Substitutions in a nanobody against a DUF3253 domain

The target is a DUF3253 domain-containing protein from Alphaproteobacteria: MSKASYVKRVVMTHDTEETEEPVIDPIAQSILDTLADGSALTVEQMAKVIGEQRKKPKDGPQLWRKYMQAVKQQAMHLGKTGKIEIVHKGVVVDPDNFKGRVHLHLKK

The starting nanobody, numbered sequentially along its chain: QVQLQESGGGLVQAGGSLRLSCAASEHIDVILVMGWFRQAPGKEREFVAAIGAFSDRTYYADSVKGRFTISRDNAKRTQYLQMSSLKPEDTAVYYCAAAVTKRGVDTPEVYSYWGQGTQVTVSS

Predicted complex (target, then binder):
């Protein structure tokens, strides 16, 4: 994978604008980055990780709750586009229709 | 806030073994990597080993491969470094660390949480 592809995403916008080229949603990118080493995380665990990475001095310990819906939405998107699998009790499930405790991992 | 506490350091003869422990004060769901670094007098802090919090992946510095084993017990919020075949050059303060990212697991600047350190002294 060339360094040019990920540099363009960072370099092309001075103010984090995403309008110049097709870019992945920042939450989706965080999910992919987190799973890259073969990790498997629940939606709640992922929200907690992303919340901690984005935490500001005034944020409380419940910040991760604000990321839950975004993580679910981006996991559905990543599952539908074949980037991750959503797994319930060892079985890959429909990205558009999952409930309960699921784990997210990169598609193998 | 995650607080880390090391234990298990001490004095041991060359060829001996020690097991270091690192306990986290609270839930580790925000941590992606747990690691160990060490620092000898007059030297820079160097990477020893790391383990993923949500994967079975382990990482070792070349100088300790085959002699040290990192593991974790998530139920106890504790990670372990089993050190065997110890050498005098392993003498250092050992630091437990935790990171919220997996980029550069061997780079101290990536780690957000650090313990206070535990002394390991290996006599010849």

Nothing here was measured in a lab; structures and outcomes alike are computed predictions.

The binder's Asp29, in CDR1, lies against target Gln45 and forms a salt bridge with Lys48, while its Tyr59, in CDR2, grazes target Asp37. Does D29E with Y59K cost any predicted binding? Yes, binding is lost. The mutant has no reliable pose, and neither substitution can be blamed alone. The starting design remains the current lead.

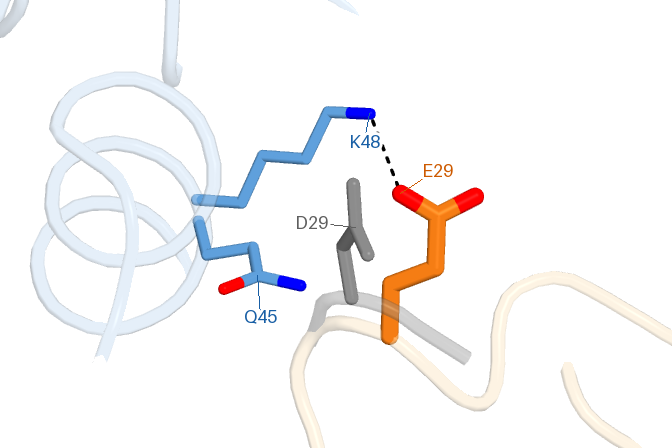
D29E near target Gln45 and Lys48, with the old side chain gray, the new one orange and target residues blue. These views use one predicted model apiece and draw its polar contacts as dashes; some don't hold up in repeat predictions, and the text doesn't count them.

Leu32, in the binder's CDR1, rests on the target's helical Thr34 and Val49. Does L32Y make the binder stickier in the model? No, less sticky. No dependable pose emerges, perhaps because a spot suited to leucine cannot fit a rigid phenol ring.

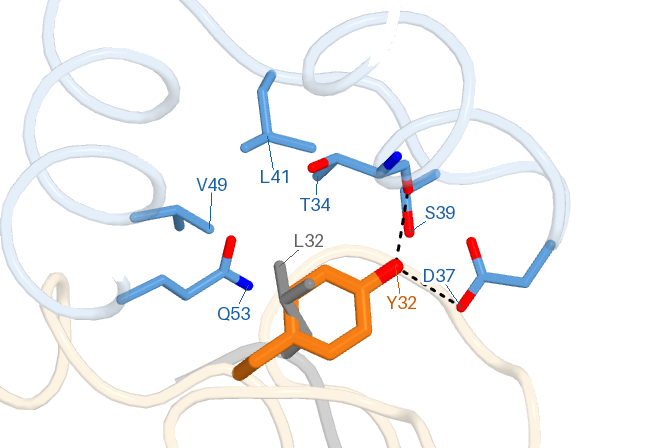
L32Y with target residues including Thr34 and Val49.

The binder's Val100, in CDR3, touches target Glu52 and Gln53, and its backbone hydrogen-bonds to Gln53. Is V100P a predicted gain or loss? Seemingly neither. Proline keeps the hydrogen bond and the Glu52 contact, so the packing it gives up on Gln53 appears dispensable.

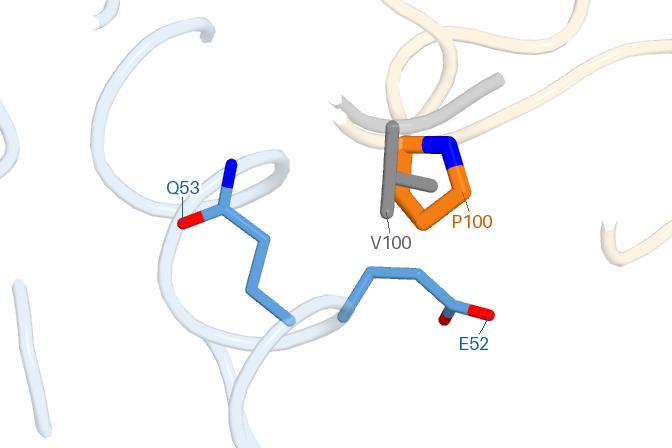
V100P beside target Glu52 and Gln53.

Ser112, in the binder's CDR3, has no lasting target contact. Which way does S112R move predicted binding? Upward, and this mutant becomes the current lead. Arginine hydrogen-bonds to the backbone of target Glu52, probably helped by its long reach and a charge that suits this acidic spot.

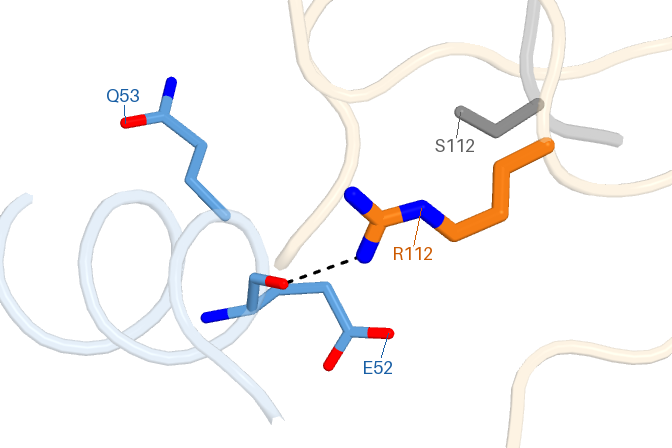
S112R beside target Glu52 and Gln53.

The binder's Arg57, in CDR2, only brushes target Asp37. Does R57K cost any predicted binding? No, binding holds. Lysine makes the same glancing contact, and the current lead keeps arginine.

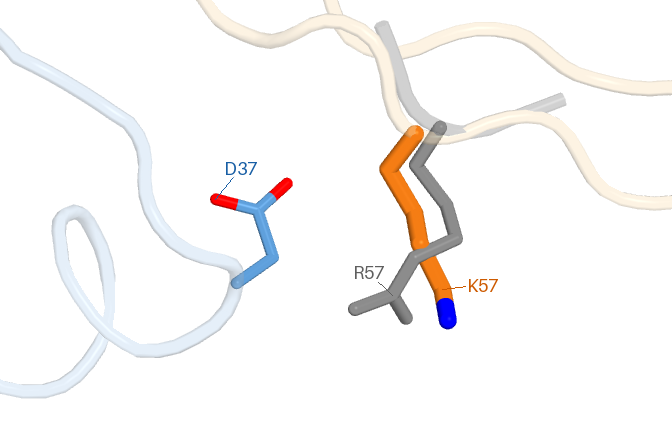
R57K near target Asp37.

Does R57L, which removes the charge from that same marginal contact, make the modelled binder stickier? No, about equally sticky. Leucine settles against target Asp37 without benefit, suggesting that a positive charge here contributes little.

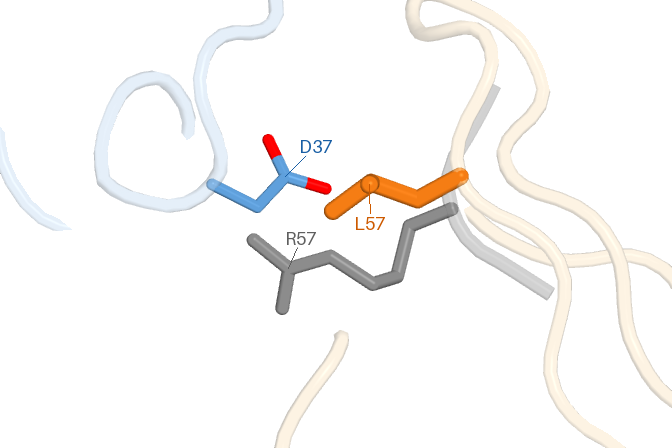
R57L near target Asp37.

In the current lead, CDR2's Ser55 hydrogen-bonds to target Asp37 and sits against Ser39. Is S55Y a gain or a loss in the prediction? Seemingly a large loss. The mutant cannot be placed with confidence. Serine's small hydroxyl side chain fits close to this target loop, where tyrosine probably lacks room.

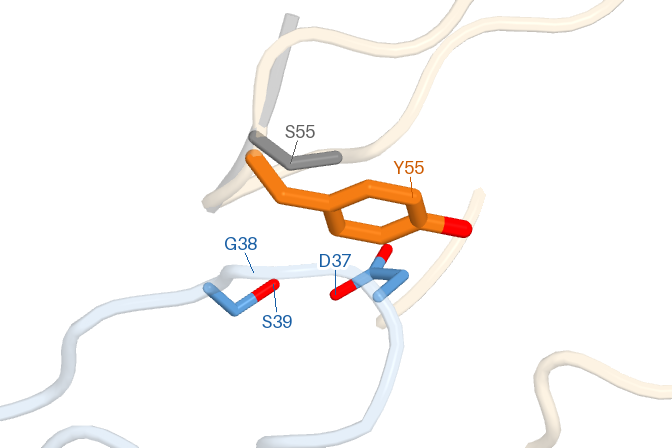
S55Y laid onto the earlier design's pose, with target Asp37, Gly38 and Ser39.

The binder's neighboring Phe54 covers target Leu41 and Gln45 and makes a backbone hydrogen bond to Ser39. In which direction does F54N shift computed binding? Sharply downward, with no trustworthy pose. Small, polar asparagine presumably cannot replace the broad nonpolar face of the ring.

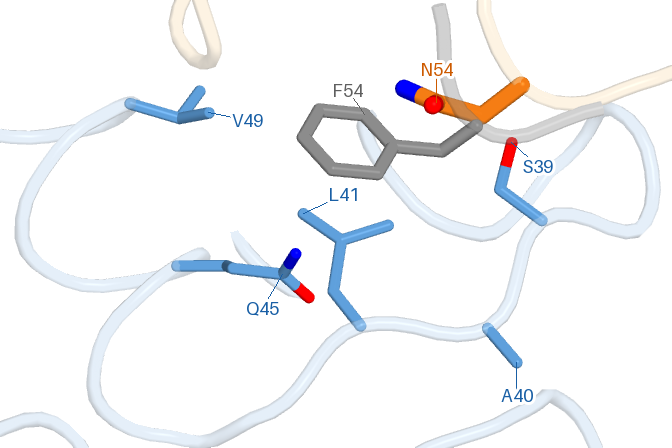
F54N with target residues including Ser39, Leu41 and Gln45.

The binder's Asp29 still pairs with target Lys48. Does D29E alone cost any predicted binding? No, binding holds, and aspartate stays. Glutamate preserves the salt bridge and also leans on Lys48, so either acid seems to serve. This casts suspicion on Y59K in the earlier pair, although that mutant also lacked Arg112.

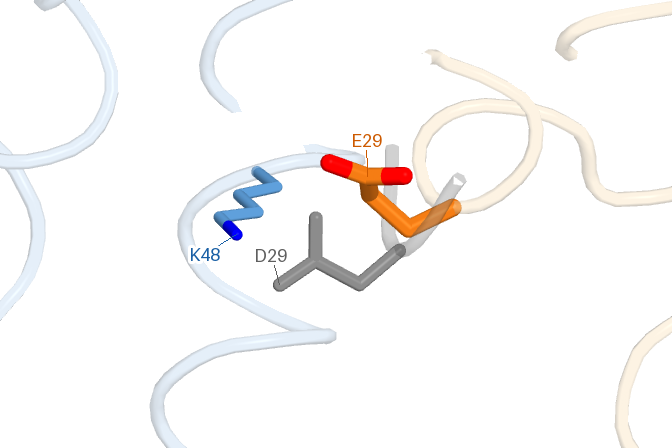
D29E beside target Lys48.

CDR1's Val30 lies against target Lys48 and Glu52, and the binder's Phe54 against Leu41 and Gln45. Does V30A with F54Y make the binder stickier in the model? Yes, much stickier, and both substitutions enter the current lead. Ala30 retains valine's contacts, Tyr54 adds packing on Ser39 while the backbone hydrogen bond drops out, and binder Asp29 comes to rest on Gln45. Less bulk at 30 or a hydroxyl at 54 could improve the fit, but their shares cannot be separated.

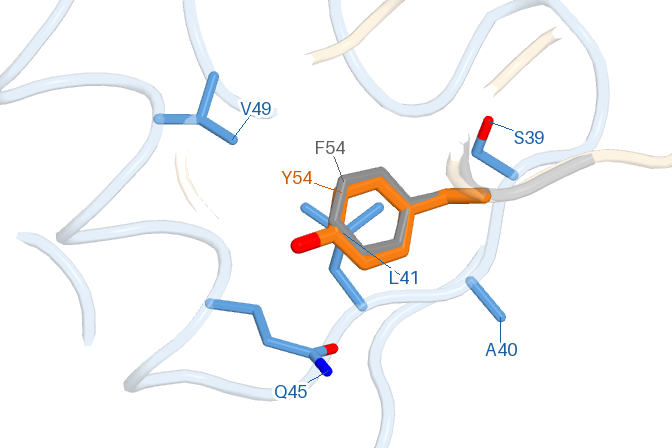
F54Y with target residues including Ser39, Leu41 and Gln45.

The binder's Ala30 now touches target Lys48 and Glu52. Is A30Q a predicted gain or loss? Seemingly a wash, so alanine stays. Glutamine touches the same residues and binder Ser55 packs against Asp37, but CDR3 loses its hydrogen bonds to Glu52 and its packing on Gln53. Position 30 apparently need not be tiny.

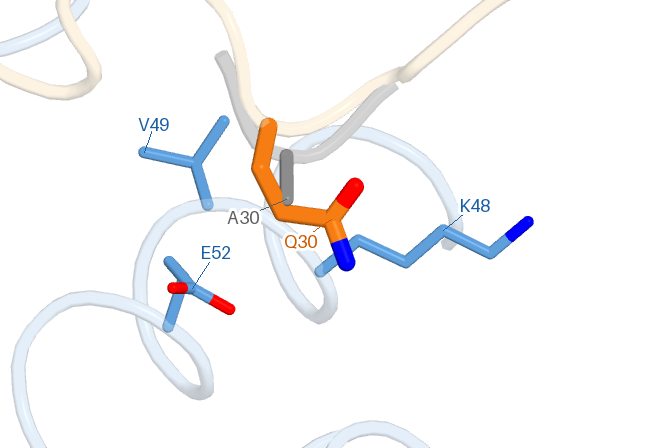
A30Q with target Lys48, Val49 and Glu52.

The binder's Tyr54 spans target Ser39, Leu41 and Gln45, and its Arg112 bonds to the Glu52 backbone. Where does Y54F with R112T take predicted binding? Steeply downward. Phenylalanine keeps the packing and adds a backbone hydrogen bond with target Ala40, whereas threonine makes no steady contact. Losing arginine probably matters, given its earlier benefit, but the missing tyrosine hydroxyl may matter too.

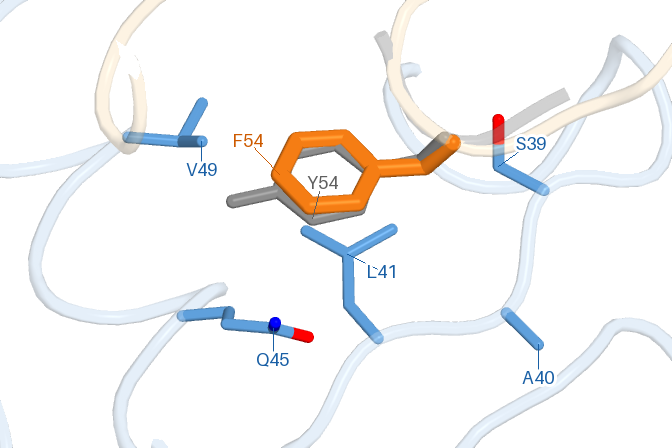
Y54F with target residues including Ser39, Ala40 and Leu41.

Does Y54R, replacing the ring on target Ser39, Leu41 and Gln45, cost any predicted binding? Yes, binding is lost. Of these, arginine touches only Leu41, and the binder's Ala30 and Val100 slip off Lys48 and Gln53 respectively. New contacts from binder Ser55 to Asp37 and from Arg103 to Asp33 do not compensate. A flexible, charged chain seems a poor stand-in for a flat ring.

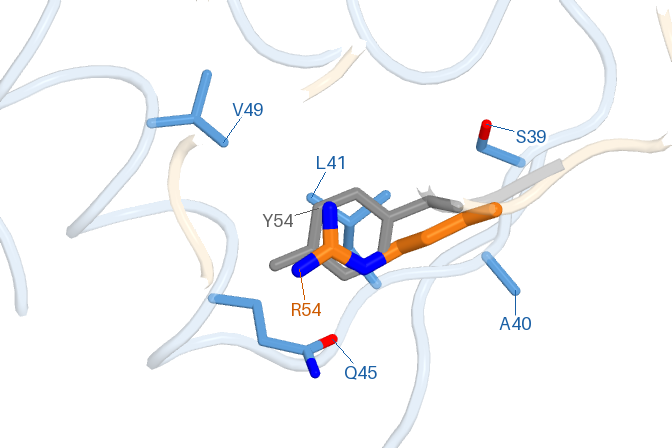
Y54R with target residues including Ser39, Leu41 and Gln45.

The binder's Val100 still contacts target Glu52 and Gln53. Does V100A make the modelled binder stickier? Yes, stickier, and this mutant becomes the current lead. Alanine keeps the Glu52 contact and the backbone hydrogen bond to Gln53 but no longer packs on Gln53. Proline did the same without a gain, in an earlier design, so contacts alone do not explain the improvement.

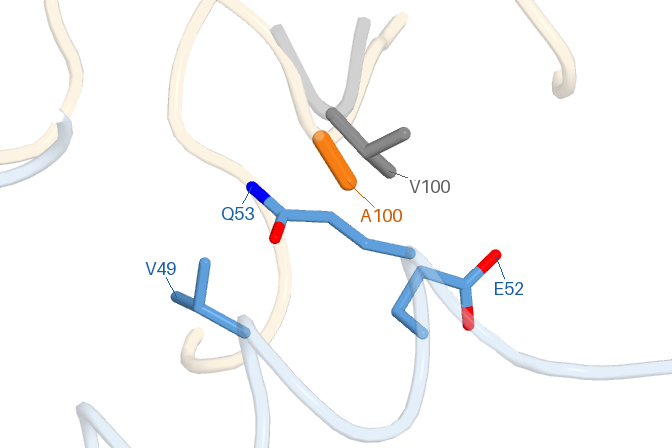
V100A with target Val49, Glu52 and Gln53.

Gly52, in the binder's CDR2, has no steady hold on the target. Is G52R a gain or a loss for computed binding? Seemingly neither, so glycine stays. Arginine forms a salt bridge with target Asp37, binder Lys102 bonds to the Asp33 backbone, and binder Asp29 moves away from the like-charged Glu44. However, binder Leu32 leaves Thr34 and Tyr54 leaves Ser39, which may cancel the benefits.

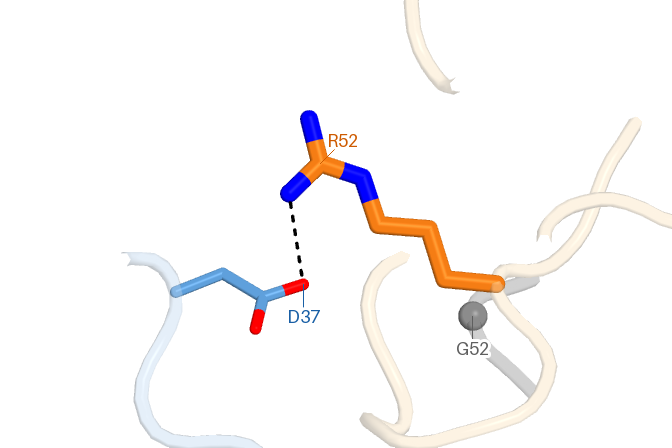
G52R near target Asp37.

Neither Val33 in the binder's CDR1 nor Thr107 in its CDR3 contacts the target consistently. How does V33I with T107R shift predicted binding? In neither direction, and the current lead stands. Binder Ser55 picks up a contact with Ser39, but both new side chains stay clear of the target, which likely explains their lack of effect.

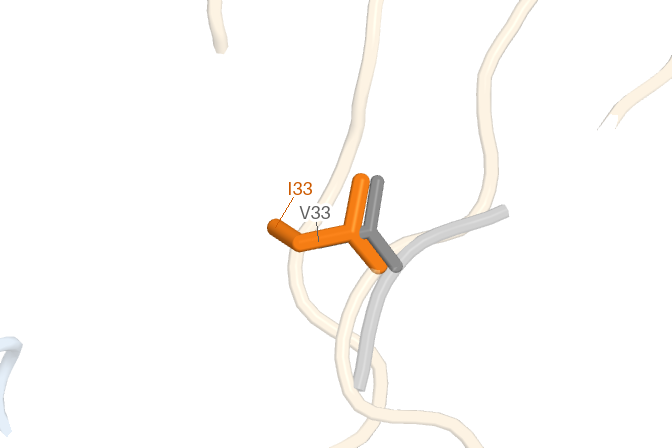
V33I, with no target residue close enough to be drawn.

The binder's Ala30 rests on target Lys48 and Glu52, and its Ser55 hydrogen-bonds to Asp37. Does A30L with S55R cost any predicted binding? Yes, a great deal, and no credible pose remains. Since position 30 tolerated glutamine while 55 did not tolerate tyrosine, crowding by Arg55 is the likelier cause, though neither substitution is tested alone.

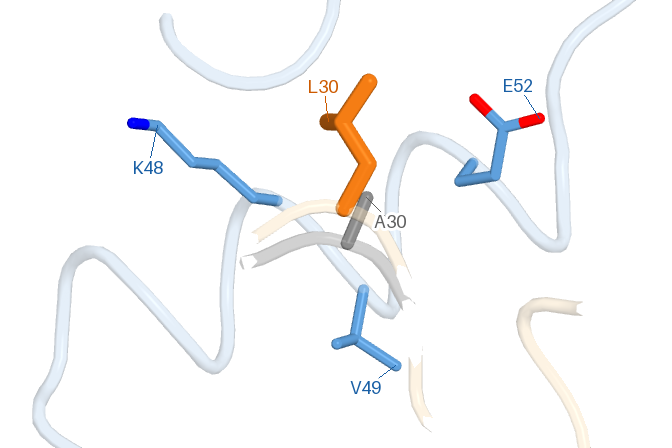
A30L with target Lys48, Val49 and Glu52.

In the current lead, Tyr54 lies across target Ser39, Leu41 and Gln45, with a backbone hydrogen bond to Ser39. Does Y54V make the binder stickier in the model? No, far less sticky. Valine merely skims Ser39, Ala40 and Leu41, and a salt bridge from binder Arg103 to target Asp33 does not rescue it. Nonpolar character without the ring's reach appears insufficient.

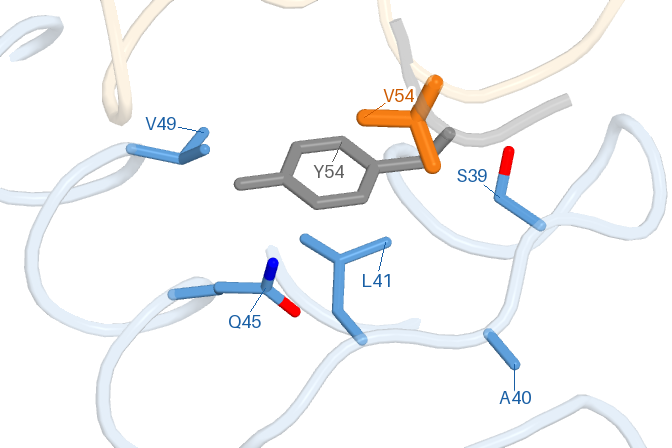
Y54V with target residues including Ser39, Ala40 and Leu41.

The best design overall carries V30A, F54Y, V100A and S112R. Its predicted binding is far better than that of the start, though the modelled interface is only moderately confident.

Its sequence is: QVQLQESGGGLVQAGGSLRLSCAASEHIDAILVMGWFRQAPGKEREFVAAIGAYSDRTYYADSVKGRFTISRDNAKRTQYLQMSSLKPEDTAVYYCAAAATKRGVDTPEVYRYWGQGTQVTVSS

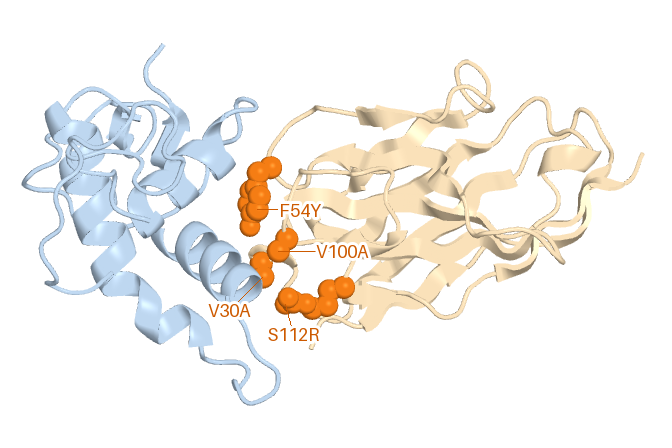
The final complex, with the target pale blue, the binder pale orange and side chains that differ from the start as orange spheres.

For this target, the predictions favor an aromatic ring at binder position 54, tyrosine in the best design, spread over target Ser39, Leu41 and Gln45. Beside it they favor a small serine at 55, bonding to Asp37, and leucine at 32, against Thr34 and Val49. In CDR1, either acid at 29 can pair with target Lys48, and alanine or glutamine fits at 30.

In CDR3 they favor alanine at 100, with its backbone bonded to target Gln53, and arginine at 112, which in the final model adds a salt bridge to its hydrogen bond with Glu52. The binder's Lys102 holds target Thr34 and Asp37, and its Tyr113 bonds to Glu52, though neither was varied. The predictions argue against losing the ring at 54 or adding bulk at 32 or 55, and they show no net reward for a new positive charge at 52 or for the changes tried at 33, 57 and 107.